The target was a DUF3630 family protein from Burkholderiaceae.

Target sequence: MNRDYLFYLKPPKAGPYSLDDLGDAPAPIGSCEDIKQNLASFFPAISWCESRHVPGAWFGTGPSEFQFTSEPDGQVLSFMASQIEARQVRRLVRELNLIALEVQHDVVFA

Starting antibody Fv, numbered sequentially along each chain: VH: QVQLVQSGAEVKKPGASVKVSCKAFGYTFTNYAIHWVRQAPGQGLEWVGWIKPDNGDTNYAQKFQGRVTMTRDTSISTAYMELSRLRSDDTAVYYCARKNRALPFYGIWGQGTMVTVSS VL: DIQMTQSPSSVSASVGDRVTIACRASESVFRLLNWYQQRPGKAPQLLIYAASTLKSGVPSRFSGSGSGTDFTLTINSLQPEDFATYYCQQIWDLPWTFGGGTKLEIK

Predicted complex (target, then binder):
């Protein structure tokens, strides 16, 4: 069974964490370039494609797949990863100060 | 709870205009675009366009360009869709829906507004 | 515009049957494809997003597959509540477009 993960910036509070901690407007993780650069340090060979009519909407193709859409100010609130191993998710969470939700079973990685 | 509540059914003659409202509850209205989708009786779903409530920016499907106007009133958390020069083939249920910024789908739909255009 | 073509337009099936519904995009939408179920008189309800991810609470007899241009919704062991119309939707690029629908009827 494929598992998909949604990533957000870790809330500025002590755990445990939940999606309720994100509120209506999660804090930005960073710019489109920040996201692509950070992911490249963990996942070599990502091929990025931008939507023609949705500015800041990107899909990254490789052994793992990534997607996000920036806000009008260029900031990204969340990104999704697919075809990714749980150990890689834990690395991203730890090293990029993120929280991840495994969406099929509502399991939170923090 | 997050919900979208639409105005009641409308009956119009060809050539008239209709304005459907969509009131948002339970979230910060200006944080999410409101999309409009219609469905003719016995037919599929058709995207009409969206409005960003924070600044009023809109994007309309080309088929509706020139006949649709989407507006909002942020003081009452309400989006509007007005369709002009109505034709009988505009008869449809009109839905408003909200896309979740953090989740790639329409998570919340209004109950729908039936618009009937008949002579 | 990215055109979404669904097939078949309708299917008759019995409780317990396995049903497969196809959706084809006119150009790649990667994995940005959703599946909705619509019961008569109701707004559409999301089943699957990102091609294969079940929304929380959706029964495991539903599954989605595909990427790029070719996608499939599969319903294993049909239940009475599954008789409805099913739509795919791409959300890669504007305008966001839906397939024409597949009506699933009881045989």
């Amino acid at each position: 069974m494929n598992r998909d993960y949604l990533f957000y910036l870790k809330p500025p509070k002590a755990g445990p964490y939940s999606l309720d901690d994100l509120g209506d407007a999660p804090a930005p993780i960073g710019s489109c370039e920040d996201i692509k650069q950070n992911l490249a340090s963990f996942f070599p060979a990502i091929s990025w494609c931008e939507s023609r009519h949705v500015p800041g909407a990107w899909f990254g193709t490789g052994p793992s797949e990534f997607q996000f859409t920036s806000e009008p100010d260029g900031q990204v609130l969340s990104f999704m990863a697919s075809q990714i191993e749980a150990r890689q998710v834990r690395r991203l969470v730890r090293e990029l100060n993120l929280i991840a939700l495994e969406v099929q079973h509502d399991v939170v990685f923090a | 709870q997050v919900q979208l509540v639409q105005s009641g059914a409308e009956v119009k003659k060809p050539g008239a205009s209709v304005k459907v409202s969509c009131k948002a509850f339970g979230y910060t209205f200006t944080n999410y675009a409101i999309h409009w989708v219609r469905q003719a009786p016995g037919q599929g779903l058709e995207w009409v366009g969206w409005i960003k409530p924070d600044n009023g920016d809109t994007n309309y499907a080309q088929k509706f360009q020139g006949r649709v106007t989407m507006t909002r009133d942020t003081s009452i958390s309400t989006a509007y869709m007005e369709l002009s020069r109505l034709r009988s083939d505009d008869t449809a249920v009109y839905y408003c829906a909200r896309k979740n910024r953090a989740l790639p789908f329409y998570g919340i739909w209004g109950q729908g507004t039936m618009v009937t255009v008949s002579s | 515009d990215i055109q979404m073509t669904q097939s078949p337009s309708s299917v008759s099936a019995s409780v317990g049957d396995r049903v497969t519904i196809a959706c084809r995009a006119s150009e790649s939408v990667f994995r940005l494809l959703n599946w909705y179920q619509q019961r008569p008189g109701k707004a559409p309800q999301l089943l699957i997003y990102a091609a294969s991810t079940l929304k929380s609470g959706v029964p495991s007899r539903f599954s989605g597959s595909g990427s790029g241009t070719d996608f499939t919704l599969t319903i294993n062991s049909l239940q009475p509540e599954d008789f409805a119309t099913y739509y795919c939707q791409q959300i890669w690029d504007l305008p966001w477009t839906f397939g024409g629908g597949t009506k699933l009827e009881i045989k």

All the structures and binding changes here were computed, and none was checked by experiment.

## Round 1: L:F30

We begin with F to V at position L:30, which gave a poorer predicted binder. L: marks the light chain and H: the heavy, while target residues carry no prefix. The ring had rested against C49 and F59. Valine may be too short to do the same, though the variant could not be placed reliably.

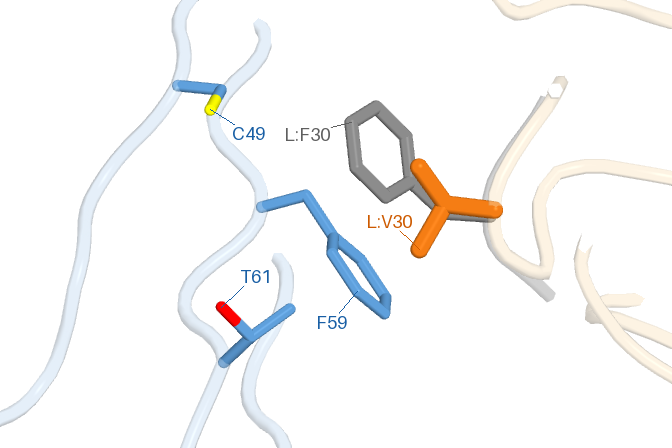
F to V at position L:30, with the old side chain gray, the new one orange, and target residues C49, F59 and T61 blue. Each close-up shows one of several predicted models, with close polar atoms joined by dashes; some don't hold up in repeat predictions, and the text doesn't count them.

## Round 2: L:R31

Next door, R to Y at position L:31 was expected to hurt. Arginine had leaned on F59 and formed a salt bridge with E65. Tyrosine's own contacts were uncertain, so the cause stayed open.

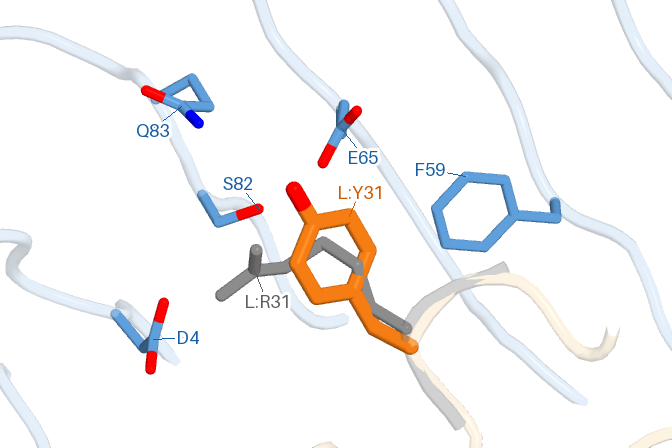
R to Y at position L:31, with target D4, F59 and E65.

## Round 3: L:R31

With R to F at position L:31, the modelled interface deteriorated too. Again no trustworthy pose emerged, but the two results suggested that an aromatic ring suited this partly acidic patch poorly, with or without a hydroxyl.

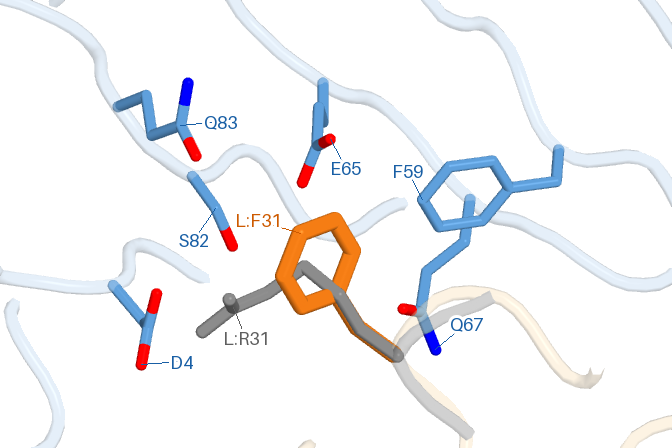
R to F at position L:31, overlaid on the earlier pose beside target F59, E65 and Q67.

## Round 4: L:E27

Swapping E to A at position L:27 was predicted to destabilize the complex. The glutamate had paired with R52, and alanine has no charge to offer. That lost salt bridge is the likely cost, although the variant's geometry was unresolved.

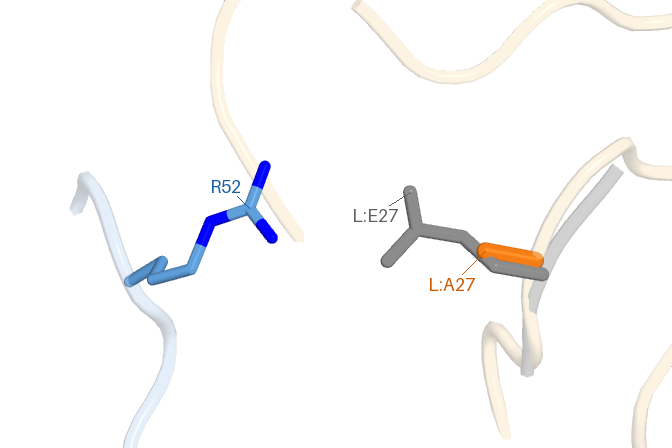
E to A at position L:27, with target R52.

## Round 5: L:W92

The variant with W to Y at position L:92 was predicted to bind more weakly. Tryptophan had spread across C49, E50, S51, W58 and F59, with a backbone hydrogen bond to S51. Tyrosine's smaller ring probably could not cover that surface, but there was no dependable structure to show it.

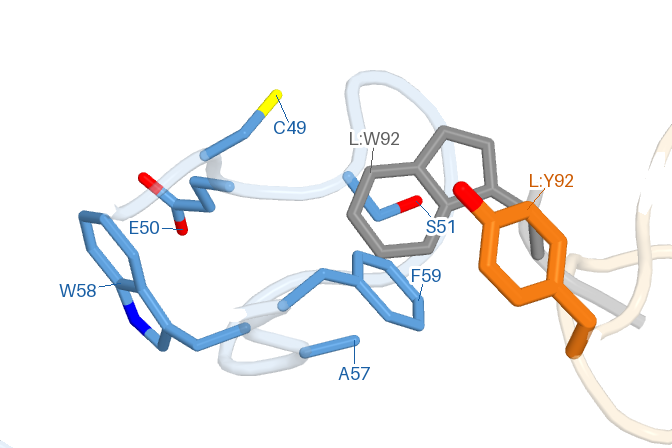
W to Y at position L:92, with target C49, S51, W58 and F59.

## Round 6: L:R31

A charge reversal, R to D at position L:31, left predicted binding about the same. Aspartate kept the contact with F59 but faced E65 with a like charge. A new hydrogen bond to Q67 may have offset that repulsion. The starting sequence remained the working design.

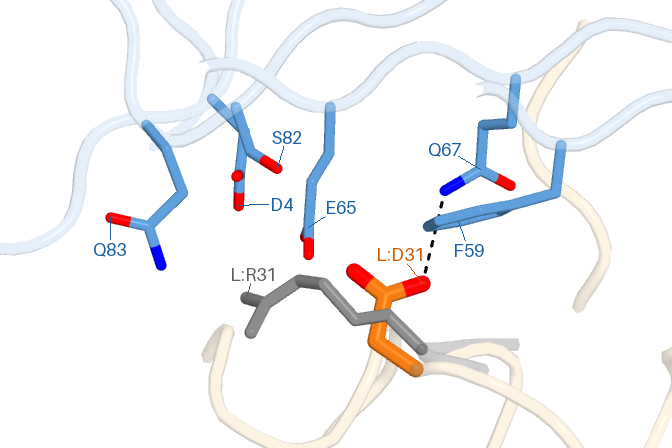
R to D at position L:31, with target F59, E65 and Q67.

## Round 7: L:R31

R to K at position L:31 produced a better predicted binder, which became the working design. Lysine preserved the salt bridge with E65 and gave up the packing against F59. Those contacts alone do not explain the gain, though a slimmer charged tip may have been easier to accommodate.

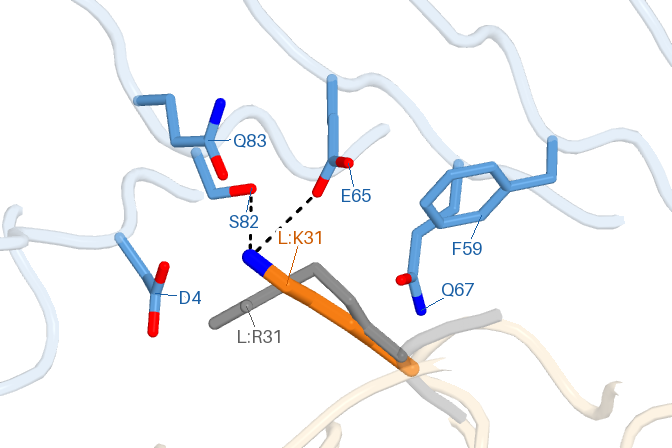
R to K at position L:31, with target D4, F59 and E65.

## Round 8: L:L32

The modelled interface improved with L to F at position L:32, and the swap was kept. In the working design, leucine had lain against Q67 alone, whereas phenylalanine also reached W58 and F59. A broad, flat ring plausibly filled the space beside those aromatic residues more fully.

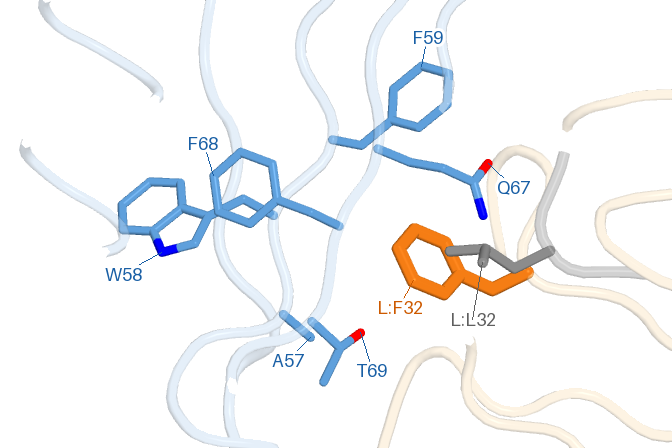
L to F at position L:32, with target W58, F59 and Q67.

## Round 9: H:R101

Over in the heavy chain, R to L at position H:101 was expected to hurt, and it was dropped. Arginine had only brushed E71 in this model, and leucine merely grazed G23, while H:K99 picked up a salt bridge with E71. Such faint contacts explain little, but removing a positive charge near an acidic residue may have mattered.

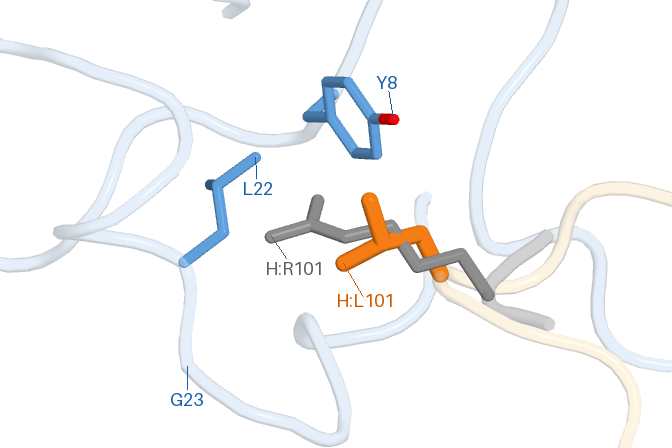
R to L at position H:101, with target Y8, L22 and G23.

## Round 10: L:L54

L to Y at position L:54 made no appreciable difference to predicted binding, so the working design stood. Leucine had skimmed V103, and tyrosine skimmed V103 and Q104. The position seemed too peripheral for the larger side chain to count.

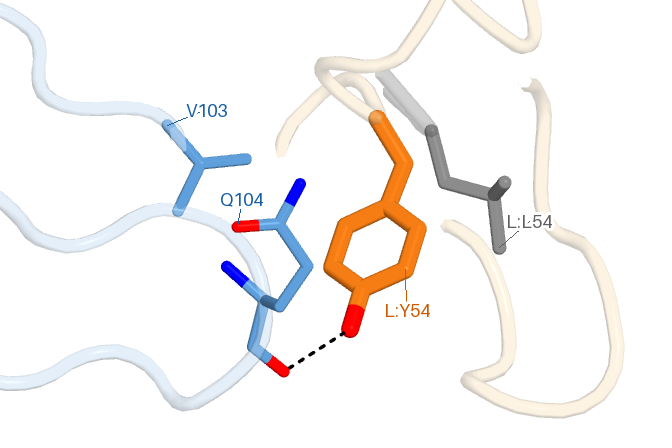
L to Y at position L:54, with target V103 and Q104.

## Round 11: L:W92

W to N at position L:92 gave a far poorer predicted binder and was set aside. Tryptophan had covered both C49 to S51 and A57 to F59. The asparagine variant could not be positioned with confidence, but compare it with tyrosine: a smaller ring was costly, and a small polar group much more so. That points to a need for broad aromatic surface.

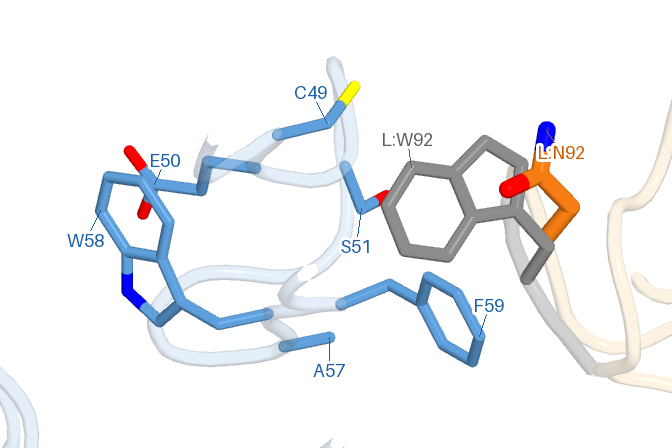
W to N at position L:92, overlaid on the earlier pose beside target C49, S51, W58 and F59.

## Round 12: H:L103

With L to Q at position H:103, the antibody was predicted to bind much more tightly, and this became the working design. Glutamine retained leucine's packing against target residue L6 and added a hydrogen bond to S78. Its methylene stem and amide tip appear to suit a spot where a greasy side chain sits near a hydroxyl.

Contacts shifted elsewhere as well. H:R98 gained a salt bridge with D24, and L:F30 lost touch with C49. L:K31 left F59 and E65, settled against D4 and made a backbone hydrogen bond to Q67. Some of the benefit may therefore have come from this wider rearrangement.

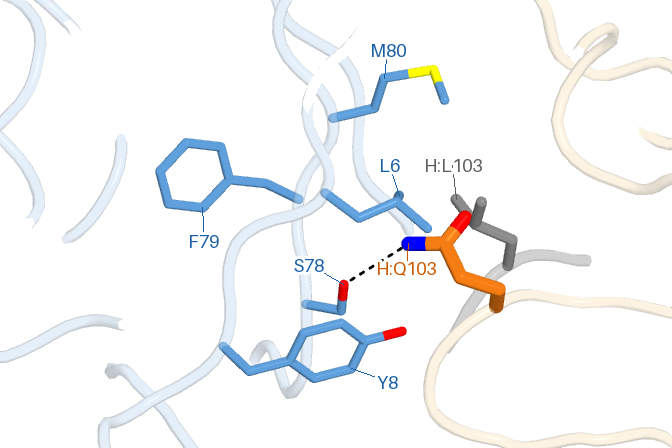
L to Q at position H:103, with target L6, Y8 and S78.

## Round 13: L:S52

S to Y at position L:52 was predicted to destabilize the complex, so serine stayed. Its hydrogen bond to D4 gave way to tyrosine packing against N2. L:K31 also came off D4, turning to E65 and S82. The bulky ring may have disrupted a polar arrangement that a small hydroxyl fitted neatly.

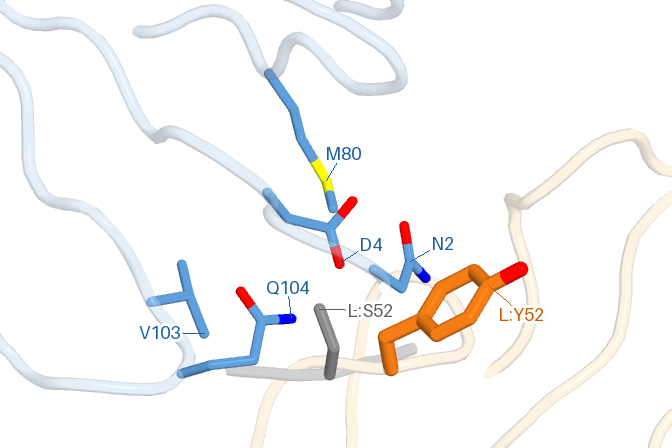
S to Y at position L:52, with target N2, D4 and M80.

## Round 14: H:K52

Predicted binding held roughly steady after K to W at position H:52, and the swap was not carried forward. Both side chains lay against P72. Apparently either lysine's carbon chain or tryptophan's ring could supply the nonpolar contact.

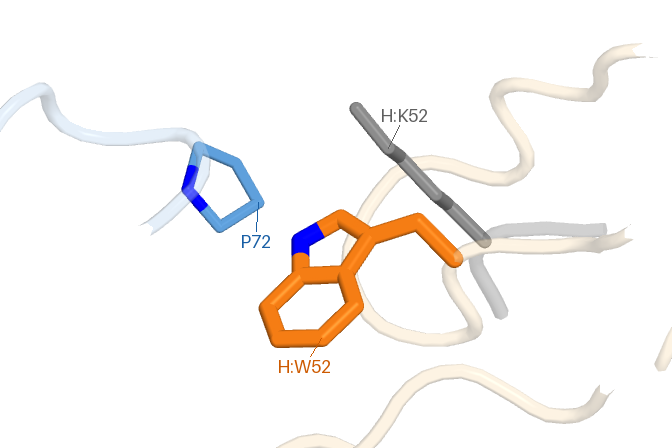
K to W at position H:52, with target P72.

## Round 15: L:K31

After K to L at position L:31, the modelled interface deteriorated sharply, and lysine was retained. It had been nestled against D4 and M80, with a salt bridge to D4. Leucine kept the backbone hydrogen bond to Q67 but traded the rest for F59. Nearby, L:F32 lost F68 and L:T53 lost target L6.

Notice the pattern across backgrounds. Tyrosine, phenylalanine and leucine all lost ground here, while aspartate matched arginine. The site seems to prefer a charged side chain, without strictly requiring a positive one.

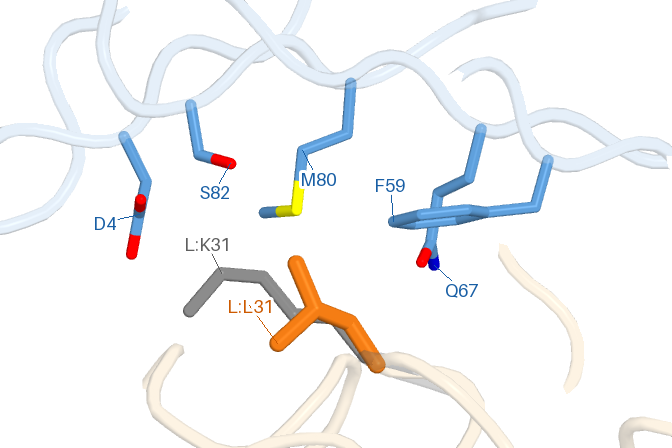
K to L at position L:31, with target D4, F59, Q67 and M80.

## Round 16: H:R101

R to A at position H:101 was expected to hurt badly, and the working design went unchanged. By now arginine lay against A25 and E71 and formed a salt bridge with the latter. Alanine reached only A25. H:Q103 and L:T53 also lost their packing with target L6, as did L:K31 with D4. As in the leucine variant, H:K99 paired with E71, but it apparently could not stand in for the arginine.

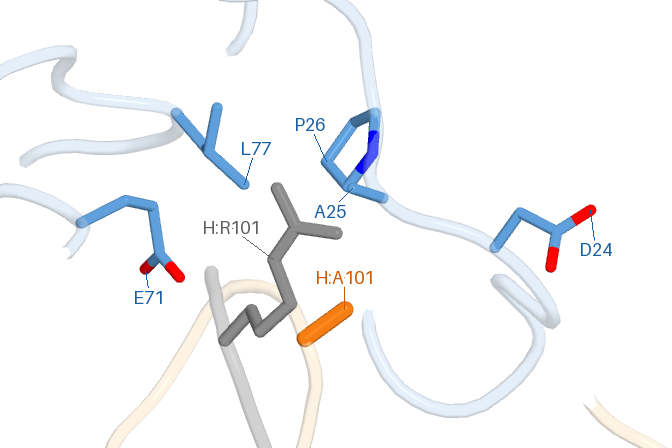
R to A at position H:101, with target A25, E71 and L77.

## Round 17: H:Q103

The variant with Q to D at position H:103 was predicted to bind far more weakly and was discarded. Glutamine's packing against target L6 and its hydrogen bond to S78 vanished, leaving aspartate in faint contact with Y8 and S78. L:K31 also lost its packing against D4. A backbone hydrogen bond from H:A102 to S78 and a salt bridge from H:K99 to E71 did not compensate. Polarity alone seems insufficient here, since aspartate is shorter and brings a charge to a partly nonpolar site.

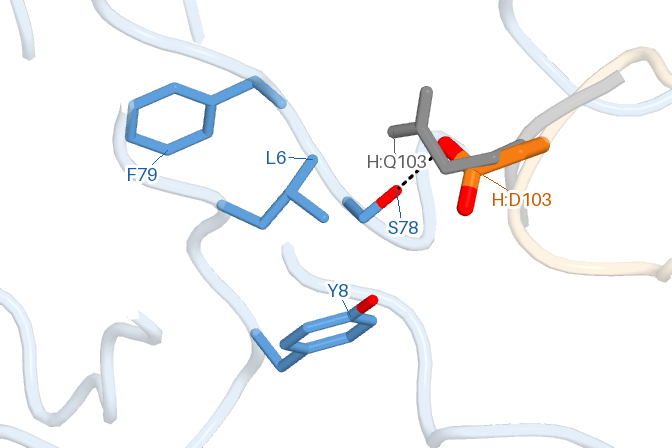
Q to D at position H:103, with target L6, Y8 and S78.

## The resulting design

The best of the series was the design from round 12, a far better predicted binder than the start. It carried R to K at position L:31, L to F at position L:32 and L to Q at position H:103.

Final sequence: VH: QVQLVQSGAEVKKPGASVKVSCKAFGYTFTNYAIHWVRQAPGQGLEWVGWIKPDNGDTNYAQKFQGRVTMTRDTSISTAYMELSRLRSDDTAVYYCARKNRAQPFYGIWGQGTMVTVSS VL: DIQMTQSPSSVSASVGDRVTIACRASESVFKFLNWYQQRPGKAPQLLIYAASTLKSGVPSRFSGSGSGTDFTLTINSLQPEDFATYYCQQIWDLPWTFGGGTKLEIK

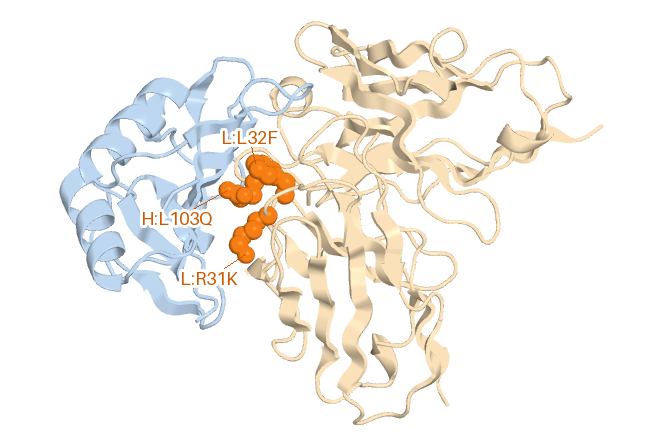
The whole final complex, with the target pale blue, the binder pale orange and the side chains that differ from the start as orange spheres.

So what does this target want? The predictions favor aromatic packing around F59 and Q67, with tryptophan at L:92 and phenylalanine at L:30 and L:32. They favor complementary charges around it: glutamate at L:27 for R52, lysine at L:31 for D4 or E65, and arginine at H:101 for E71. They also favor polar groups of suitable length, with glutamine at H:103 reaching both target L6 and S78, and serine at L:52 bonding to D4. L:D93 engaged S51, R52 and H53 in the model, but was never varied.

The swaps to avoid, by the same predictions, are smaller side chains at L:30 or L:92, hydrophobic ones at L:31 or H:101, loss of the charge at L:27, a bulky ring at L:52 and a short acid at H:103. Larger aromatic residues at L:54 or H:52 are expected to add little.